Designing a minibinder against an HPt domain-containing protein

The target is an HPt domain-containing protein from Paracoccaceae, and the sequence shown may be one domain of it. Its binding site is mostly helical, with aspartates and glutamates alongside leucines and a few small or polar residues.

Target sequence: MNVMQHSDIIARKIAEIRPRFLAELSVRLDRFDVLRDQIDTVADPGPLLDELMQGAHRNSGLAATLGFHELGQLSHRAELAIRDHRATARPRPTSDLLDLIDDLLGEMALILQD

Starting binder, 78 residues: MPELTPEERKEYRKFARGMRRELRQFLADLSEEEAAELYRKQREFIQENRGLAPTITEARIKRVVSEIAAEVAAESSQ

The two are predicted to dock like this:
């Protein structure tokens, strides 16, 4: 019986987690695209941004462990930027915030292409 | 896959997302097998055409995805 090395145990866990993470990422991206499109037309995008923030937080949990470092960085930046925007009196996100959200969605799509 | 510069990655993000958004519009008409093949052909197109990312338009993305979807549907009917 082979005793698994520490590095072999970690690699096996990554192989078990990765497909589920990617499947969840795919569903989340589809939802994020719907939310992002609605932001352009609704009077109060706040609840839509809140949902994006919550989903971005979920991206961050395993991204670094799975080697998706850019995803983790963009997800964290988007989460904090949405939080900061929601703390203001302004209902409309700035063009900079929308660009960051679009970068996040694009990074999610890029990972799913691999 | 070669390491992308930040500028290349930003354009590749737009390209990948654009292709995926268009693909979603065809999924309701496709079986699971056809959808899997559509995703595979899309991935190959993006990888083979990385140089298009800075200049590709939404209209061209729509045309490319439509052509790929038609090809998959035709192959599945044989």
């Amino acid at each position: 019986m082979n005793v698994m090395q520490h590095s072999d145990i970690i690699a096996r866990k990554i192989a078990e987690i990765r497909p589920r993470f990617l499947a969840e990422l795919s569903v989340r991206l589809d939802r994020f695209d719907v939310l992002r499109d609605q932001i352009d037309t609704v009077a109060d995008p706040g609840p839509l941004l809140d949902e994006l923030m919550q989903g971005a937080h979920r991206n961050s949990g395993l991204a670094a462990t799975l080697g998706f470092h850019e995803l983790g960085q963009l997800s964290h930046r988007a989460e904090l930027a949405i939080r900061d925007h929601r703390a203001t009196a302004r209902p409309r996100p700035t063009s900079d915030l929308l660009d960051l959200i679009d970068d996040l969605l694009g990074e999610m799509a890029l990972i799913l292409q691999d | 896959m070669p390491e992308l510069t930040p500028e290349e990655r930003k354009e590749y993000r737009k390209f990948a997302r654009g292709m995926r958004r268009e693909l979603r519009q065809f999924l309701a008409d496709l079986s699971e097998e056809e959808a899997a093949e559509l995703y595979r052909k899309q991935r190959e197109f993006i990888q083979e055409n990385r140089g298009l990312a800075p200049t590709i338009t939404e209209a061209r993305i729509k045309r490319v995805v439509s052509e790929i979807a038609a090809e998959v549907a035709a192959e599945s009917s044989q």

All structures and effects on binding here come from computation, not experiment. Each step makes one or more mutations in the template, meaning the best binder so far, and is judged against it.

Step 1. Binder Arg13, on the first helix, forms salt bridges with target Glu70 and Glu107 and rests against Asp103, Gly106 and Glu107. How does lysine in place of Arg13 look for binding?

Result: Very poor; predicted binding deteriorates sharply. Lysine keeps the salt bridges but packs only against target Glu107, while binder Lys10 and Arg21 lose their bridges to target Asp103 and Asp33, respectively. Positive charge alone seems insufficient here.

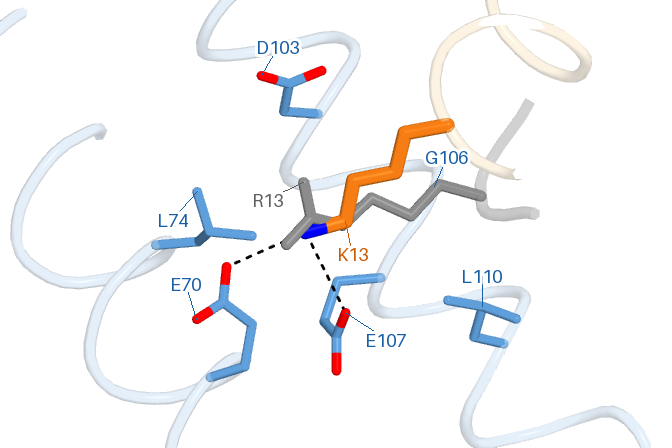
Lysine (orange) in place of binder Arg13 (gray), with target residues in blue, including Glu70, Asp103, Gly106 and Glu107. Dashes in these pictures mark polar contacts in a single prediction; the text counts only contacts that most of the models share.

Step 2. Binder Arg9 pairs with target Glu107 and touches Leu110, while binder Arg24 pairs with target Asp30. Do valine in place of Arg9 and phenylalanine in place of Arg24 make a weaker binder?

Result: Yes, a far weaker one by prediction. Valine has no lasting target contact, and phenylalanine lies against Asp30 without offsetting its charge. The lost salt bridges probably matter, though neither mutation can be blamed alone.

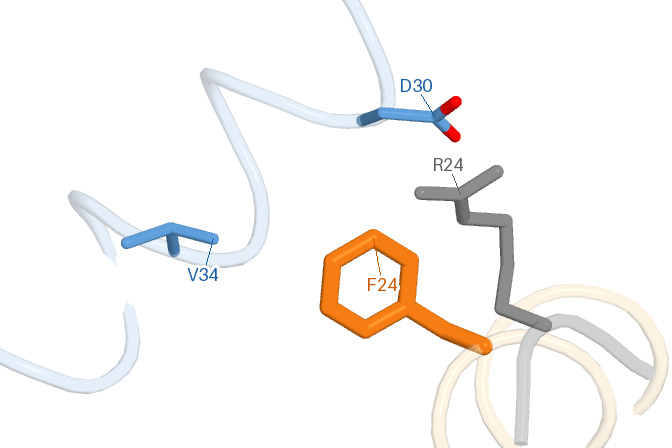
Phenylalanine in place of binder Arg24, near target Asp30 and Val34.

Step 3. Binder Gln47, on the second helix, only grazes target Gln113. Would leucine in place of Gln47 make binding worse or better?

Result: Worse, in the model. Leucine finds no stable partner on the target. A polar side chain may suit this spot, but such a faint contact explains little.

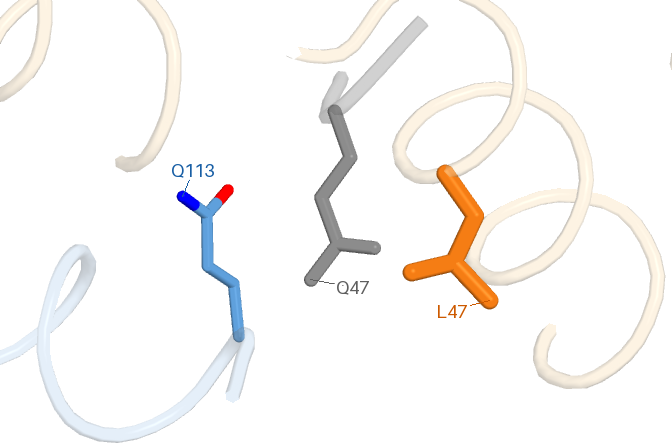
Leucine in place of binder Gln47, near target Gln113.

Step 4. Binder Arg13 bridges to target Glu70 and Glu107, and binder Arg24 to target Asp30. How do proline in place of Arg13 and leucine in place of Arg24 look?

Result: Poor; computed binding declines. Proline touches only target Gly106, and leucine scarcely reaches Asp30. Binder Arg17 gains contact with target Ala109, but binder Arg9, Lys10 and Arg21 all lose interactions. Lost charge pairing and proline's strain on a helix could both contribute.

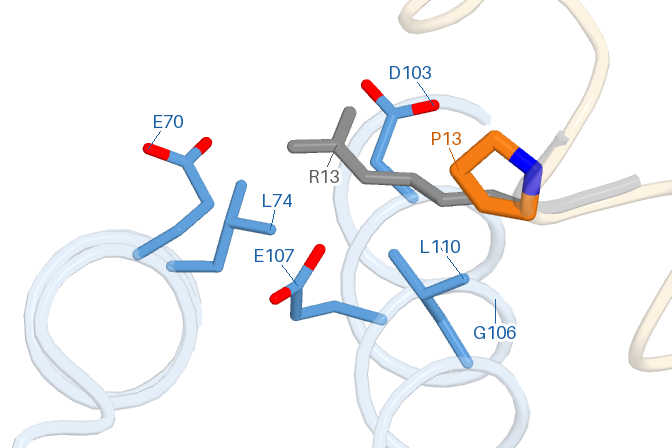
Proline in place of binder Arg13, near target Glu70, Gly106 and Glu107.

Step 5. Binder Ala16 nestles against target Ala109 and Leu110. Does glutamate in place of Ala16 weaken binding?

Result: Yes, predicted binding is far weaker. The variant cannot be placed reliably on the target, so its contacts are unknown. A larger, negative side chain probably fits badly against a nonpolar patch on an acidic surface.

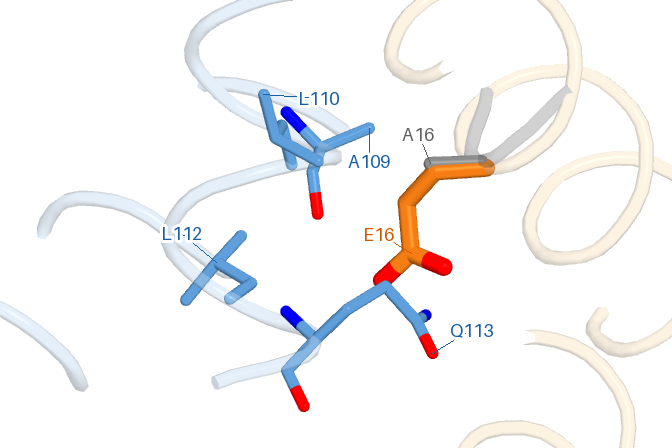
Glutamate in place of binder Ala16, overlaid on the template's pose beside target Ala109, Leu110, Leu112 and Gln113.

Step 6. Binder Arg17 pairs with target Asp33 and Asp102 and lies over Leu105 and Gly106; binder Arg9 meets target Glu107 and Leu110. Would glutamine in place of Arg9, with phenylalanine in place of Arg17, be worse or better?

Result: Much worse for predicted binding. Glutamine hydrogen-bonds to target Glu107 and phenylalanine touches Asp102, but neither can form a salt bridge. Binder Arg13 and Arg20 gain bridges, yet Arg20 loses its hydrogen bonds to target Ser26, and binder Ala16 leaves target Ala109. The gains apparently cannot repay what the pair of mutations removes.

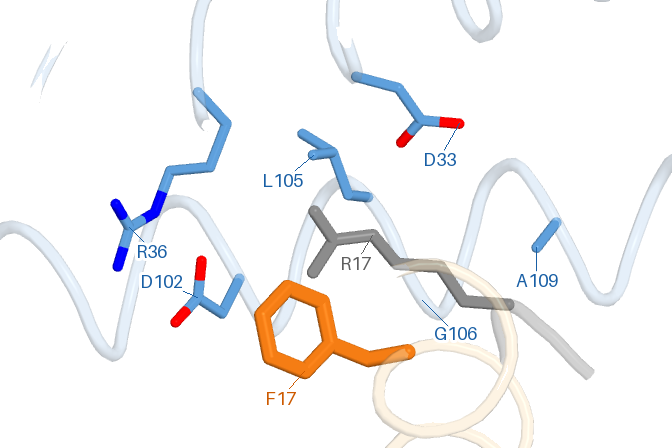
Phenylalanine in place of binder Arg17, near target Asp33, Asp102, Leu105 and Gly106.

Step 7. Binder Arg21 bridges to target Asp33 and Asp37, and binder Arg43 leans on target Gln113. How do lysine in place of Arg21 and glutamate in place of Arg43 look?

Result: Poor; modelled binding deteriorates. Lysine retains only target Asp37, and glutamate has no persistent contact. Lysine's narrower reach, added negative charge near an acidic target, or both may be responsible.

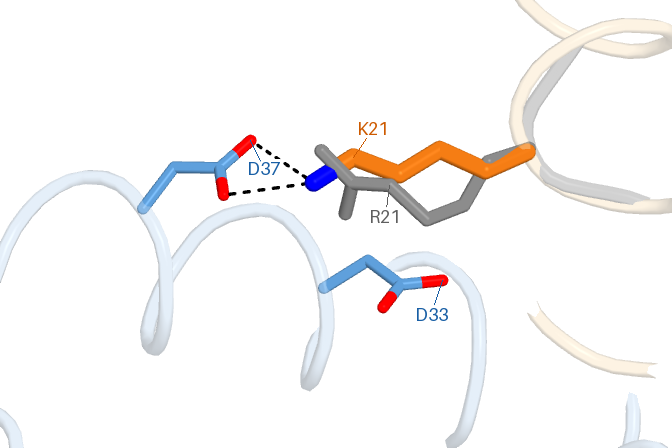
Lysine in place of binder Arg21, near target Asp33 and Asp37.

Step 8. Does asparagine in place of Arg21, the binder's link to target Asp33 and Asp37, make a weaker binder on its own?

Result: Yes, weaker by prediction. Asparagine merely brushes target Asp33, and binder Arg43 loses touch with target Gln113. Spanning these aspartates seems to need a long, positive side chain.

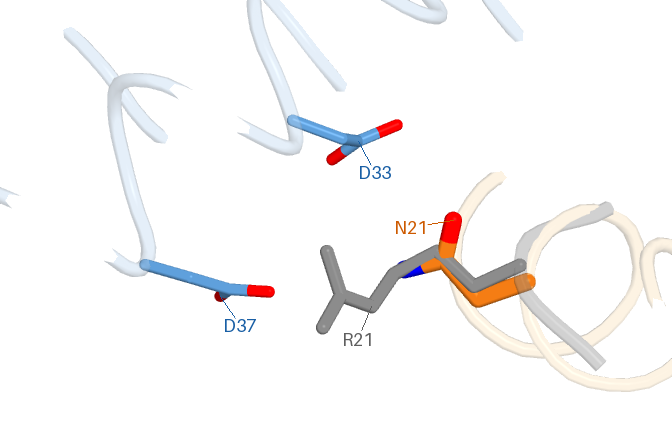
Asparagine in place of binder Arg21, near target Asp33 and Asp37.

Step 9. Binder Arg13 still pairs with target Glu70 and Glu107. Hypothetically, would phenylalanine in place of Arg13 make binding worse or better?

Result: Worse, as computed. The binder adopts a different pose, with the ring against target Leu74, Asp103 and Glu107. A nonpolar ring may be ill suited to these acidic neighbours, though the shift complicates the explanation.

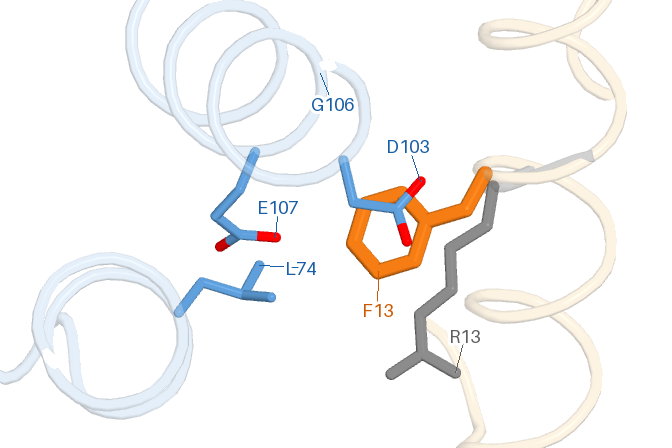
Phenylalanine in place of binder Arg13, with the template overlaid on the new pose, near target Leu74, Asp103 and Glu107.

Step 10. Binder Ile46, on the second helix, sits against target Gln113. How does valine in place of Ile46 look?

Result: Promising: predicted binding improves, and Val46 enters the template as its first change. Valine keeps the contact, and binder Ala16 now also reaches target Gln113. The smaller side chain may let the surfaces settle closer.

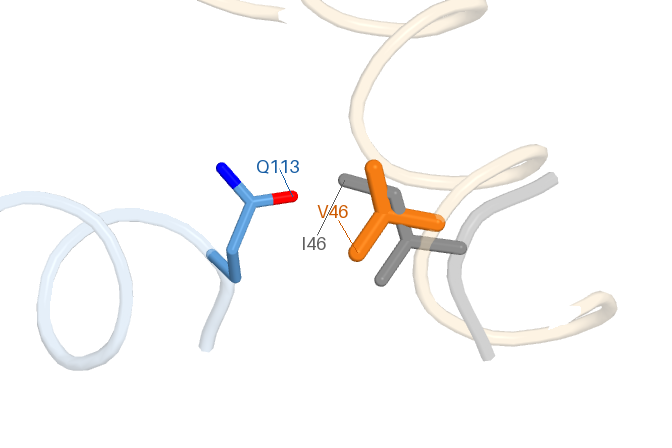
Valine in place of binder Ile46, near target Gln113.

Step 11. Binder Lys10 pairs with target Asp103, and binder Gln47 now hydrogen-bonds to the backbone of target Gln113. Do asparagine in place of Lys10 and phenylalanine in place of Gln47 weaken binding?

Result: Yes, greatly, in the model. The pose changes, leaving asparagine without a steady partner and phenylalanine against target Leu110 and Gln113. This packing apparently cannot replace the lost polar interactions, though each mutation's share is unknown.

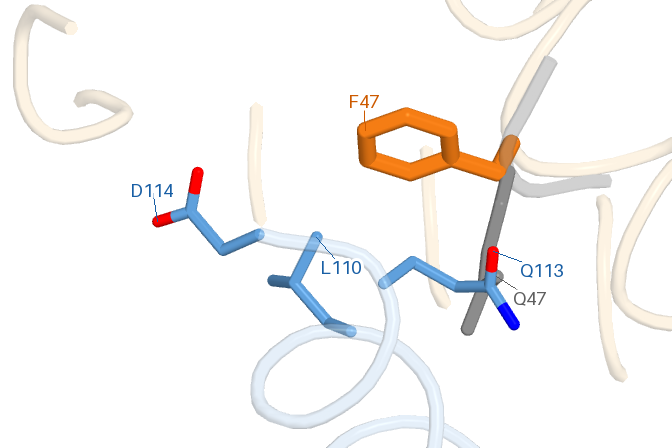
Phenylalanine in place of binder Gln47, with the template overlaid on the new pose, near target Leu110, Gln113 and Asp114.

Step 12. Binder Tyr12 lies against target Leu110. Would proline in place of Tyr12 make binding worse or better?

Result: Far worse by prediction, with no trustworthy bound arrangement. Proline removes the aromatic surface and lacks the backbone hydrogen a helix needs, so it may distort the main binding helix.

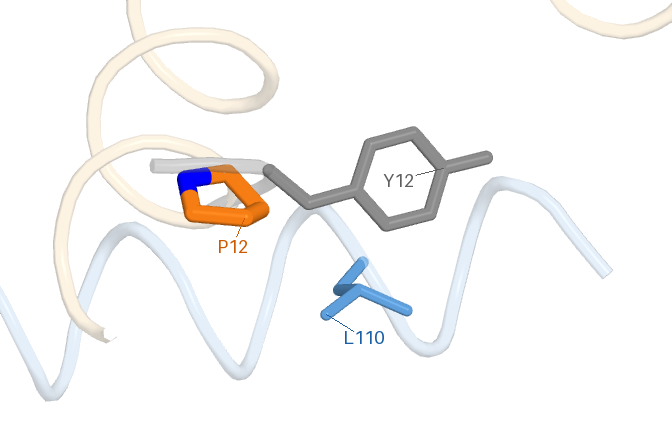
Proline in place of binder Tyr12, overlaid on the template's pose beside target Leu110.

Step 13. Binder Arg24 now bridges to target Asp30 and Asp33, while binder Gln25 has no regular target contact. How do lysine in place of Arg24 and lysine in place of Gln25 look?

Result: Promising: computed binding improves, and both mutations join the template. Binder Lys24 pairs only with target Asp30, and binder Lys25 has no steady partner, so the contacts do not explain the gain. Extra positive charge near an acidic target might help, but neither mutation is tested alone.

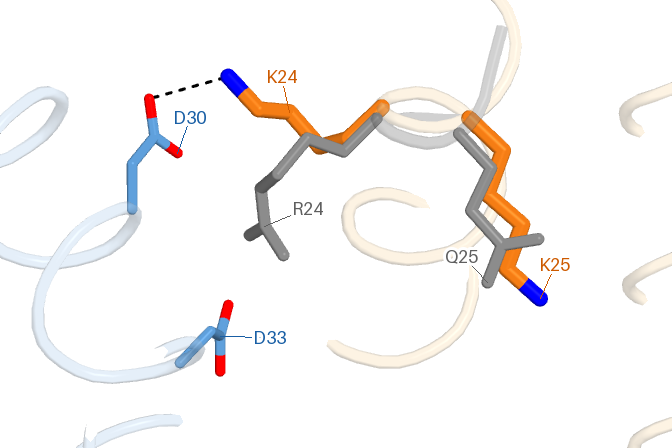
Lysines in place of binder Arg24 and Gln25, with target Asp30 and Asp33.

Step 14. Binder Gln47 still hydrogen-bonds to the backbone of target Gln113. Does glutamate in place of Gln47 make a weaker binder?

Result: Yes, it is expected to be weaker. Glutamate holds no contact with the target. It resembles glutamine in shape but cannot donate a hydrogen bond, and nearby target Asp114 may repel it.

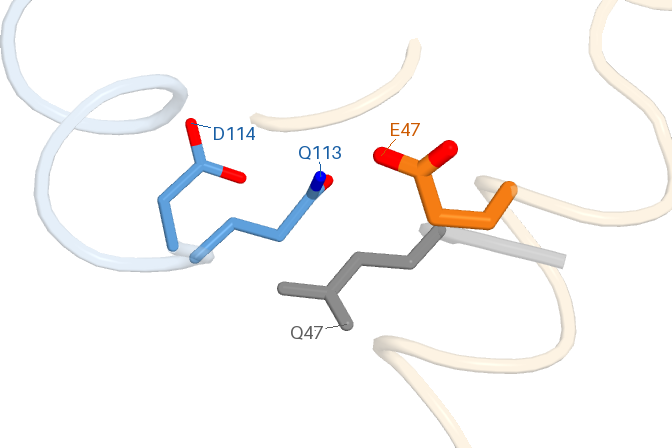
Glutamate in place of binder Gln47, near target Gln113 and Asp114.

Step 15. Binder Arg13 bridges to target Glu70 and Glu107 and now lies along Asp103, Gly106, Glu107 and Leu110. Would glutamine in place of Arg13 be worse or better?

Result: Neither; predicted binding is about the same, and the template keeps arginine. Glutamine touches target Gly106 and hydrogen-bonds to Glu107, while binder Arg9 and Lys10 gain packing against target Glu70 and Asp103, respectively. These contacts may compensate, making this position's salt bridges dispensable, at least in this template.

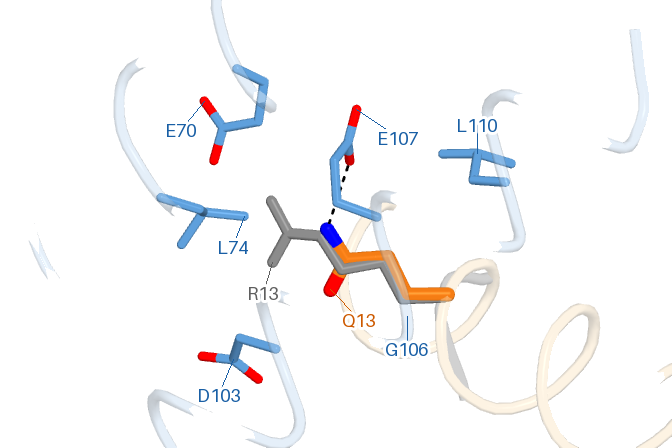
Glutamine in place of binder Arg13, near target Glu70, Asp103, Gly106 and Glu107.

Step 16. Binder Leu23, on the first helix, has no sustained target contact. How does valine in place of Leu23 look?

Result: Promising: modelled binding improves, and the template takes Val23. Valine has no sustained target contact either, so the contacts offer no explanation. A change in the binder's own packing is one possibility.

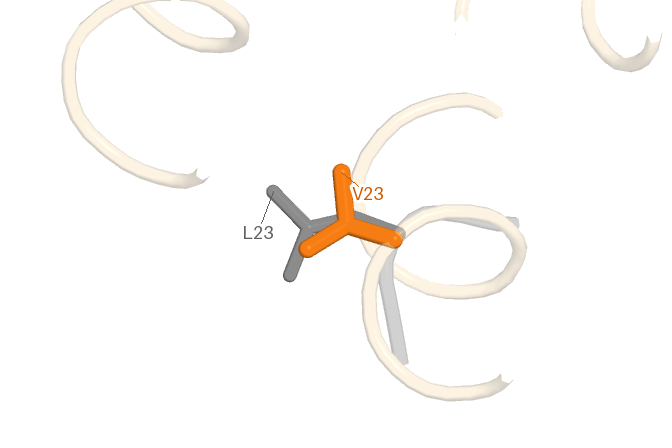
Valine in place of binder Leu23, with no target residue close enough to show.

The best design overall carries Val23, Lys24, Lys25 and Val46. It is predicted to bind far better than the start, and its interface is modelled with confidence.

Final binder: MPELTPEERKEYRKFARGMRREVKKFLADLSEEEAAELYRKQREFVQENRGLAPTITEARIKRVVSEIAAEVAAESSQ

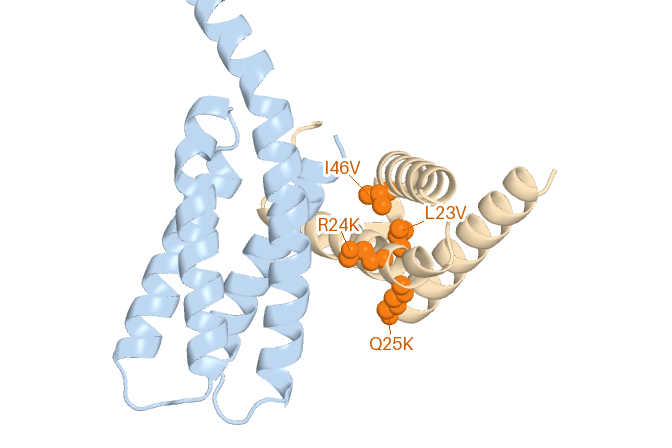
The final complex, with the target pale blue, the binder pale orange and side chains that differ from the start as orange spheres.

The predictions favor a binder whose first helix lays long, positive side chains along the target's acidic surface. Binder Arg9 meets target Glu107, Lys10 meets target Asp99 and Asp103, Arg17 meets target Asp33 and Asp102, and Arg21 meets target Asp33 and Asp37. Binder Arg20 and Lys24 share target Asp30. Of these positions, only 21 is tested alone, and 20 is never varied. Binder position 13 favors arginine or, in the later template, glutamine, whereas lysine and phenylalanine fare poorly in the starting design.

Around target Ala109, Leu110 and Gln113, the predictions favor keeping the binder's small Ala16 and aromatic Tyr12, with compact valine at 46 and hydrogen-bonding glutamine at 47. They argue against proline in the binding helix, acidic residues at binder positions 16 and 47, and trading polar interface contacts for nonpolar bulk.